Client: The target is a DUF3658 domain-containing protein from Bradyrhizobium.

Target sequence: MNREQAEEIHEHLLDVVESLERAEGAISTLGEEARRMFASGLGAAGDAVYYELLFVLYKKFPDLRPPDKEPPHILSTLRWEEVSLPSSISEADIDRIIFSVLHSQWRKTAAIIGWALDRCGELGLVVSDEVLAARLGALAEADCIESQGDLRMWRHSEVRKKPSN

Starting minibinder: DDFDFDSTSAALLFYFFEDDVSDLEGMTKEERKEYIREKLKDANPPGVTESEIDSVLSVYRREAFNRIKR

Structure prediction before any mutation:
């Protein structure tokens, strides 16, 4: 395989990555049961594209790998208005959990999601990290919590309780 | 075959290990699982489930894609 052939294959594989991302985005708007139906297949497809196809190119032609930039770290694009909750879980239940782990000091969005997941597990509630992230976004948009940064970037955004309200 | 992120260990591991995405390159699927299993034992001493391992691997893959996409 020469460099020119590798460049063409690389462009096609990047198109596959983008299409998988769009498919994951569309699937993320479905209910929890439907999302579970696709989860294993999406994981297998993504793993094959990255670890078995793209890595072959990058091992032989390392300079095909894009420069090490700080890429957008958007982990979920799910919006609250797209969420379908099972009848066993209310919006108020999710809000209670979120506020139970929020602090008065700034905390990373990722940490709040992680602590909320642990709380859900303790209560026997099946709530995904993406649903919790969507609810945090809705609370911030309604000015019910304080936020800074793009909350879809869990590692580069922060949230806290509103002071004195 | 549960693929979710409602594990505290998976979310915290992602937060602390995001810069190690390249460590998984060149590994087989089973080697990647074992690598994550050992990391989770350090961060969450209670037993580690396959669901938690799969969740963390999913986070690593999404970060890997984020670094290369146009």
């Amino acid at each position: 395989m020469n460099r020119e052939q590798a460049e063409e294959i690389h462009e096609h594989l990047l198109d596959v990555v983008e299409s998988l991302e769009r498919a994951e985005g569309a699937i993320s708007t479905l209910g929890e049961e439907a999302r579970r139906m696709f989860a294993s297949g999406l994981g297998a497809a993504g793993d094959a594209v990255y670890y078995e196809l793209l890595f072959v190119l990058y091992k032989k032609f390392p300079d095909l790998r894009p420069p090490d930039k700080e890429p957008p770290h958007i982990l979920s694009t799910l919006r609250w208005e797209e969420v379908s909750l099972p009848s066993s879980i209310s919006e108020a239940d999710i809000d209670r959990i979120i506020f139970s782990v929020l602090h008065s000091q700034w905390r990373k969005t990722a940490a709040i999601i992680g602590w909320a997941l642990d709380r859900c597990g303790e209560l026997g509630l099946v709530v995904s990290d993406e649903v919790l992230a969507a609810r945090l976004g809705a609370l911030a948009e309604a000015d019910c919590i304080e936020s800074q940064g793009d909350l879809r970037m869990w590692r580069h955004s922060e949230v806290r309780k509103k002071p004195s309200n | 075959d549960d693929f979710d992120f409602d594990s505290t260990s998976a979310a915290l591991l992602f937060y602390f290990f995001e810069d190690d995405v390249s460590d998984l390159e060149g590994m087989t699927k089973e080697e990647r699982k074992e690598y994550i299993r050992e990391k989770l034992k350090d961060a969450n001493p209670p037993g580690v489930t396959e669901s938690e391992i799969d969740s963390v691997l999913s986070v690593y893959r999404r970060e890997a894609f984020n670094r290369i996409k146009r």

Consultant: All structures and outcomes here are computed predictions, with no experiment behind them.

Client: The first step makes F5L, E18K and G26A in the binder. Its loop residues F5, E18 and G26 respectively rest on target D129, graze target R155 and graze target F55. Which way does predicted affinity move?

Consultant: Sharply downward. The binder repositions, L5 finds no steady partner, and A26 still grazes F55. K18 meets target P71 but sits near R155, so repulsion between positive charges may contribute, though no substitution is isolated.

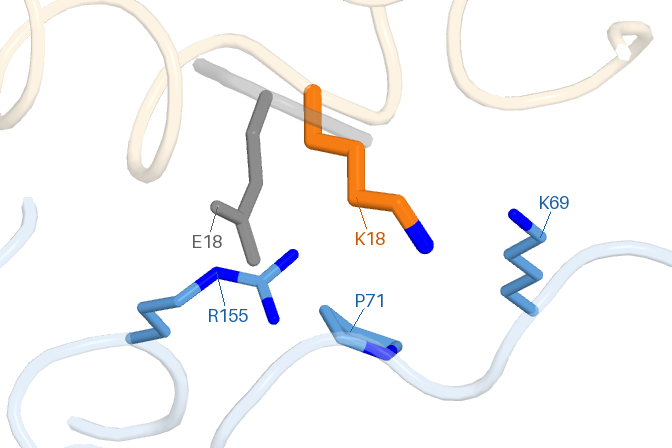
Binder E18K near target K69, P71 and R155, with the old binder overlaid on the new pose, the old side chain gray, the new orange and target residues blue. Throughout, dashed lines are the polar contacts of just the one model drawn; some don't hold up in repeat predictions, and the text doesn't count them.

Client: Next come F5T, F14L and K69A. Binder F5 touches target D129, F14 in helix 1 touches target R155, and loop residue K69 pairs with target E21. Is the modelled grip weaker or stronger?

Consultant: Neither, essentially. The binder settles differently, and none of the replacements keeps a steady contact, suggesting that the old contacts are dispensable at this stage.

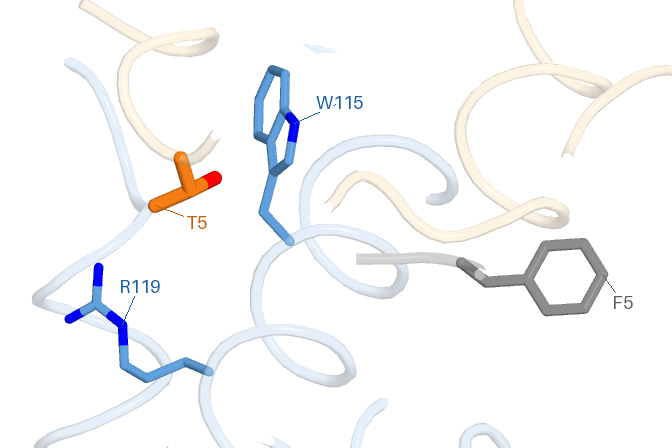
Binder F5T near target W115 and R119, with the old binder overlaid on the new pose.

Client: Binder E52, in helix 3, has no steady target contact. Would you keep or drop E52K?

Consultant: Either way; predicted binding hardly shifts. The binder moves and K52 forms a salt bridge with target D118, perhaps too exposed to water to add much. The starting design remains the parent sequence.

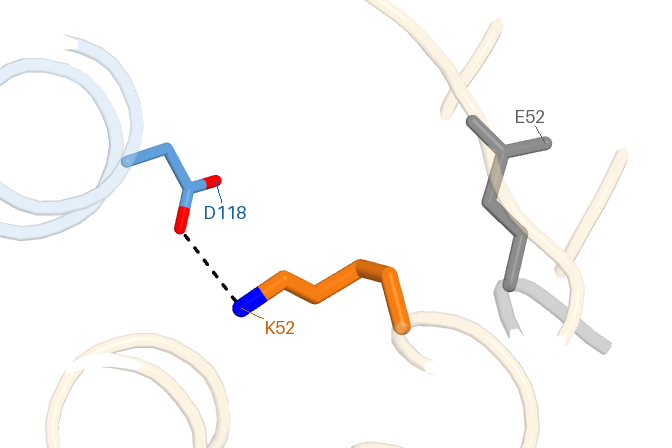
Binder E52K with target D118.

Client: Now take N44W, E52K and F65L together. Binder loop residue N44 and E52 lack steady partners, while F65 in helix 3 lies against target V17, G46, V49 and Y50. Where does computed affinity go?

Consultant: Upward, and this becomes the parent sequence. In an altered pose, W44 rests on target W115, K52 skims target D118 and E122, and L65 retains V17 and Y50. Aromatic packing or leucine's smaller size could help, but the gain belongs to the combination.

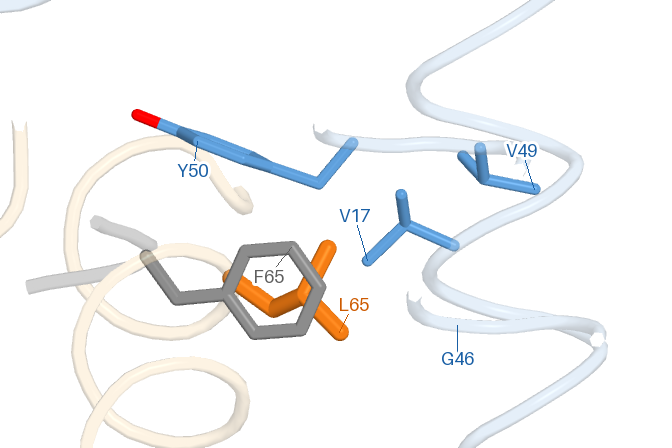
Binder F65L with target V17, G46, V49 and Y50.

Client: Consider D1E, E18Y and R70W. Binder D1 has no steady partner, and E18 skims target K108 and R155. The terminal R70 forms salt bridges with target E11, D15 and E18 and touches L14. Do these loosen or tighten the predicted hold?

Consultant: They loosen it greatly, and no reliable binding arrangement emerges. Removing arginine from that acidic cluster is a plausible cause, although the other substitutions may share responsibility.

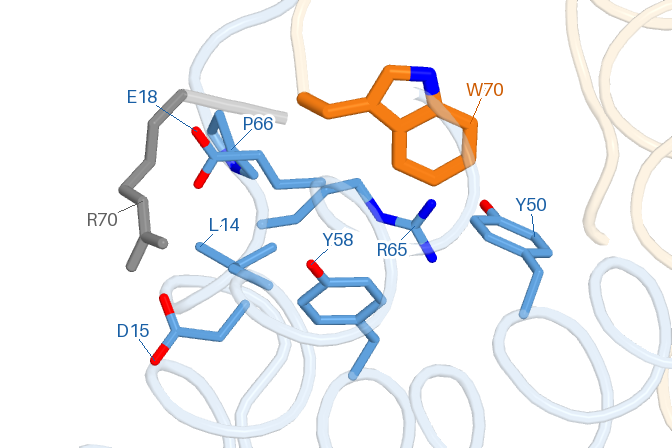
Binder R70W, overlaid on the earlier pose, near target L14, D15, E18, Y50, Y58, R65 and P66.

Client: Binder D1 still lacks a partner, and K52 lightly brushes target D118 and E122. Are D1W and K52R worth keeping?

Consultant: They make little difference to predicted binding, so the parent sequence stands. W1 finds no steady contact and R52 only brushes D118. Extra bulk seems to offer little without a surface to settle against.

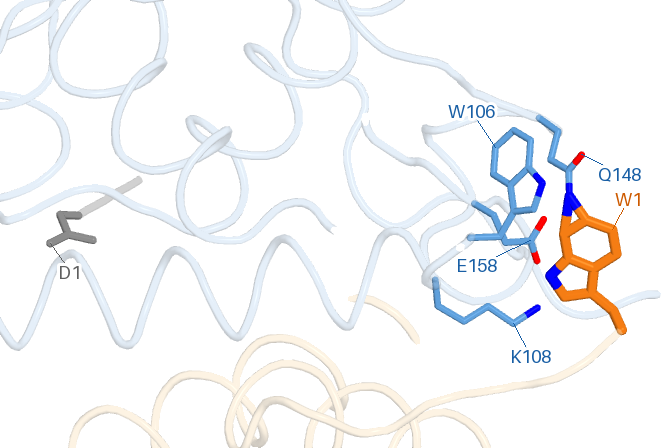
Binder D1W near target W106, K108, Q148 and E158, with the old binder overlaid on the new pose.

Client: Binder T8, in helix 1, just reaches target L117 and D129. How does expected affinity move with T8R?

Consultant: It stays put, and T8 is retained. R8 lies against both residues and forms a salt bridge with D129. The cost of immobilizing a long, hydrated side chain may cancel the benefit.

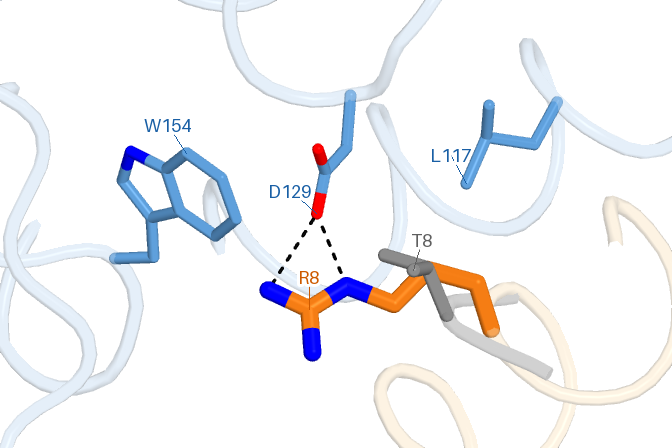
Binder T8R with target L117, D129 and W154.

Client: Binder I68, in helix 3, nestles among target L14, V17, Y50, L54, Y58 and P66. Does I68R weaken or strengthen the modelled grip?

Consultant: It weakens it greatly. R68 hydrogen-bonds to Y50 but gives up L14, V17 and L54, and approaches the positive target R65. Binder R70 also loses its bridge to target E18. A charged group probably fits poorly in this hydrophobic pocket.

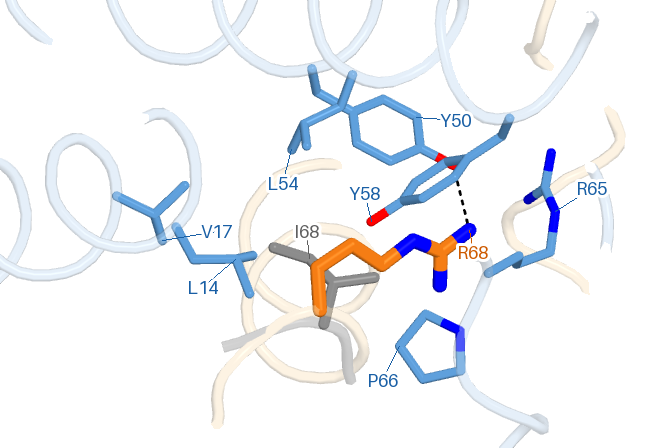
Binder I68R with target L14, V17, Y50, L54, Y58, R65 and P66.

Client: Binder E18 skims target K108 and R155. In helix 3, A64 touches target Y50, and N66 has a backbone hydrogen bond with target K69. Would you keep or drop E18Q, A64R and N66S?

Consultant: Drop them; predicted binding suffers. Q18 hydrogen-bonds to R155, but S66 has no steady contact. R64 keeps Y50 and pairs with target D68, yet sits close to target R65. That repulsion may matter, as may the lost bridge between binder R32 and target D47.

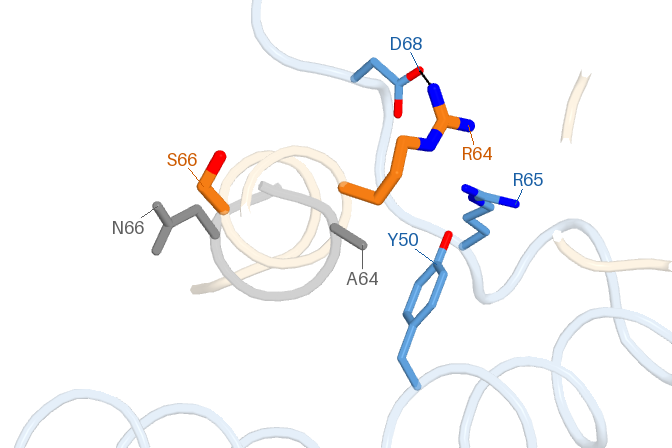
Binder A64R and N66S with target Y50, R65 and D68.

Client: Binder F16, in helix 1, leans on target K108 and A111, while loop residue P46 has no steady contact. Which direction does predicted affinity take with F16E and P46E?

Consultant: Upward, giving a new parent sequence. E16 keeps A111, forms a salt bridge with target R107 and hydrogen-bonds to the backbone of K108. E46 has no steady partner. Binder D2 also gains target A39 and S40, and binder F3 gains target E24. An acid plausibly suits the basic loop, though neither substitution is tested alone.

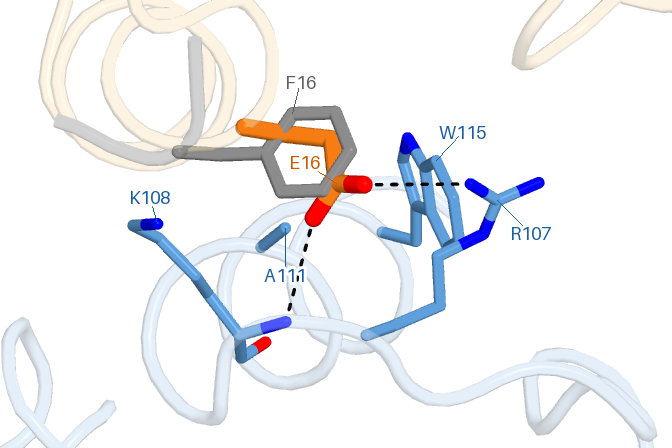
Binder F16E with target R107, K108, A111 and W115.

Client: Next are R32H, R67L and K69R. Binder R32, in helix 2, pairs with target D47 and touches Y51. R67, in helix 3, grazes target P66, P67 and K69. Binder K69 pairs with target E21 and has a backbone hydrogen bond with target K69. Is the computed hold looser or tighter?

Consultant: Much looser. H32 hydrogen-bonds to Y51 but loses D47, which binder K29 picks up. L67 touches target D68 and K69, and R69 keeps E21. Binder D2 and F3 lose their recent gains. Histidine may replace arginine poorly beside an acid, but the cause is not isolated.

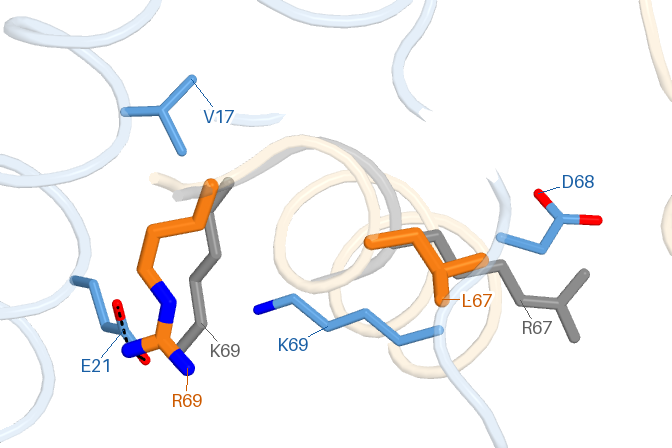
Binder K69R and R67L with target V17, E21, D68 and K69.

Client: Binder W44 rests on target W115. Would you keep or drop the reversal W44N?

Consultant: Either way; expected binding is about level, and W44 stays. N44 also touches W115, although binder E16 loses its bridge to target R107. The large ring appears unnecessary here, which argues against crediting it for the earlier gain.

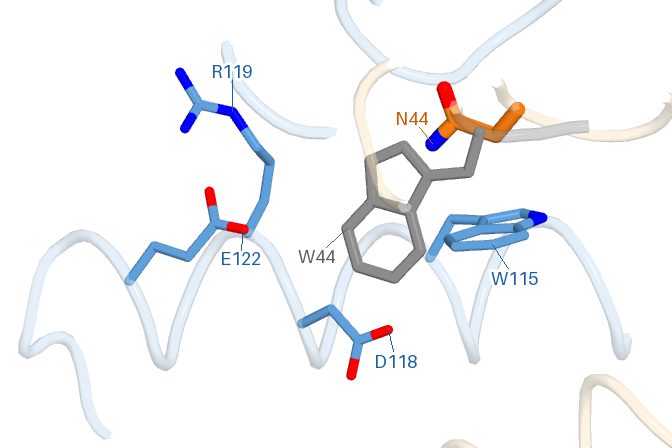
Binder W44N with target W115, D118, R119 and E122.

Client: Binder L13, in helix 1, contacts target A111, G114 and W115. Where does modelled affinity go with L13I?

Consultant: Upward, and this is the new parent sequence. I13 keeps G114 and W115 but leaves A111. Binder Y15 gains a backbone hydrogen bond with target K108, and binder E18 pairs with target R155, while E16 loses its bridge to R107. Isoleucine's branching near the backbone may seat the helix better against the target's basic loop.

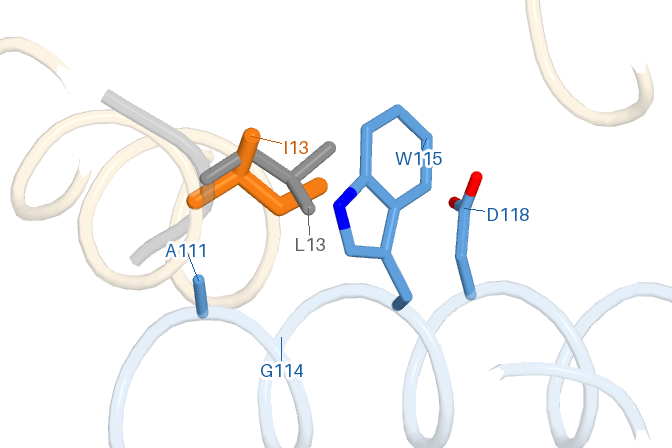
Binder L13I with target A111, G114, W115 and D118.

Client: Binder G26, in a loop, only grazes target F55. Does G26L weaken or strengthen the predicted grip?

Consultant: It weakens it greatly. L26 does settle against F55, but binder D2 loses target A39 and S40, and F3 loses its backbone hydrogen bond with A39. Local contacts do not explain this. The loop may need glycine's flexibility, which would also fit the earlier result involving G26A.

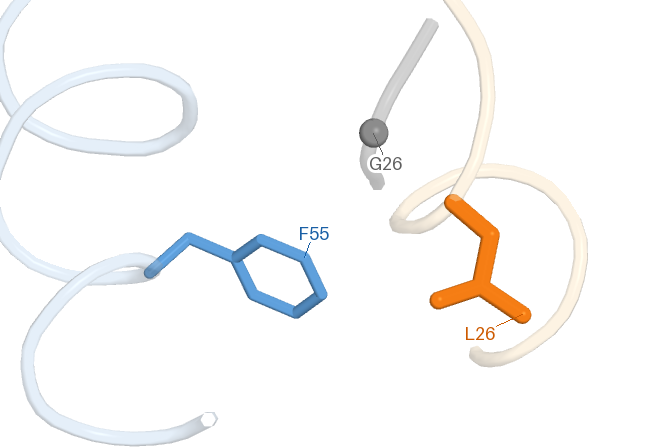
Binder G26L with target F55.

Client: Binder E18 now pairs with target K108 and R155, and K52 touches target W115 and pairs with D118. R61, in helix 3, lies along target G43, G46 and D47, hydrogen-bonding to the G43 backbone and pairing with D47. Would you keep E18G, K52R and R61L?

Consultant: Drop them; computed binding declines. G18 has no steady contact, and L61 touches G46 and D47 without the polar bonds. R52 pairs with target D118 and E122. Since K52R was tolerated earlier, the lost charges at 18 and 61 are likelier causes.

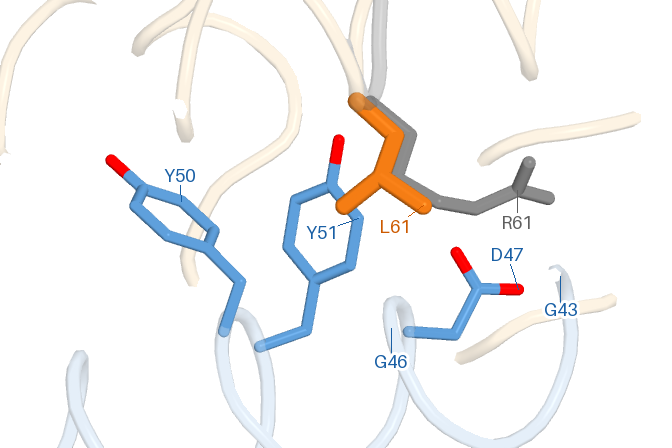
Binder R61L with target G43, G46, D47, Y50 and Y51.

Client: Binder I68 sits among target V17, Y50, L54, Y58 and P66. Which way does predicted affinity move with I68L?

Consultant: Downward. L68 gains target L14 but loses V17 and L54, and binder R61 loses its hydrogen bond to target G43. The pocket seems to select for shape as well as hydrophobicity.

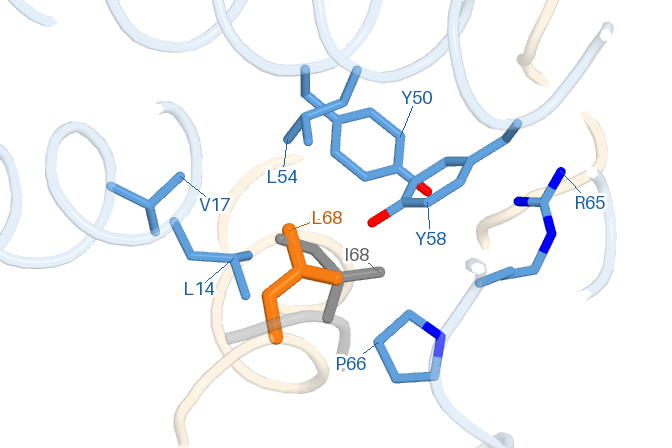
Binder I68L with target L14, V17, Y50, L54, Y58, R65 and P66.

Client: Which design comes out best overall?

Consultant: The one carrying L13I, F16E, N44W, P46E, E52K and F65L. Its interface is confidently modelled, and its predicted binding is far better than the starting design's.

Final sequence: DDFDFDSTSAALIFYEFEDDVSDLEGMTKEERKEYIREKLKDAWPEGVTESKIDSVLSVYRREALNRIKR

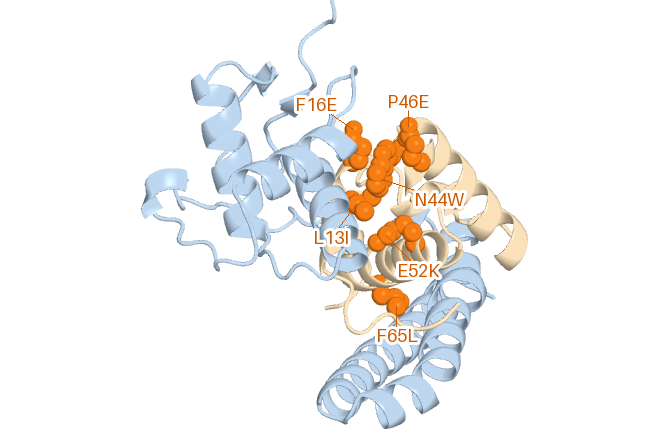
The final complex, with the target pale blue, the binder pale orange and side chains differing from the start as orange spheres.

Client: What does this target want from a binder?

Consultant: The predictions favor isoleucine at binder position 68, in the pocket around target Y50, L54 and Y58, and at 13, against target G114 and W115. Both preferences rest on single substitutions. Binder L65 adds hydrophobic contact with target V17 and Y50, and binder F3 and F5 cover the surface around target A39 and L42.

They also favor matched charges, though that evidence comes from combined substitutions: acids at binder 16 and 18 facing target R107, K108 and R155, arginines at 32 and 61 beside target D47, and arginine at 70 against target E11, D15 and E18. Binder positions 8 and 44 look more tolerant.

The predictions favor keeping glycine at binder 26 and avoiding arginine or leucine at 68, positive charges beside target R65 or R155, and substitutions that gain a local contact while loosening the binder's N-terminal loop.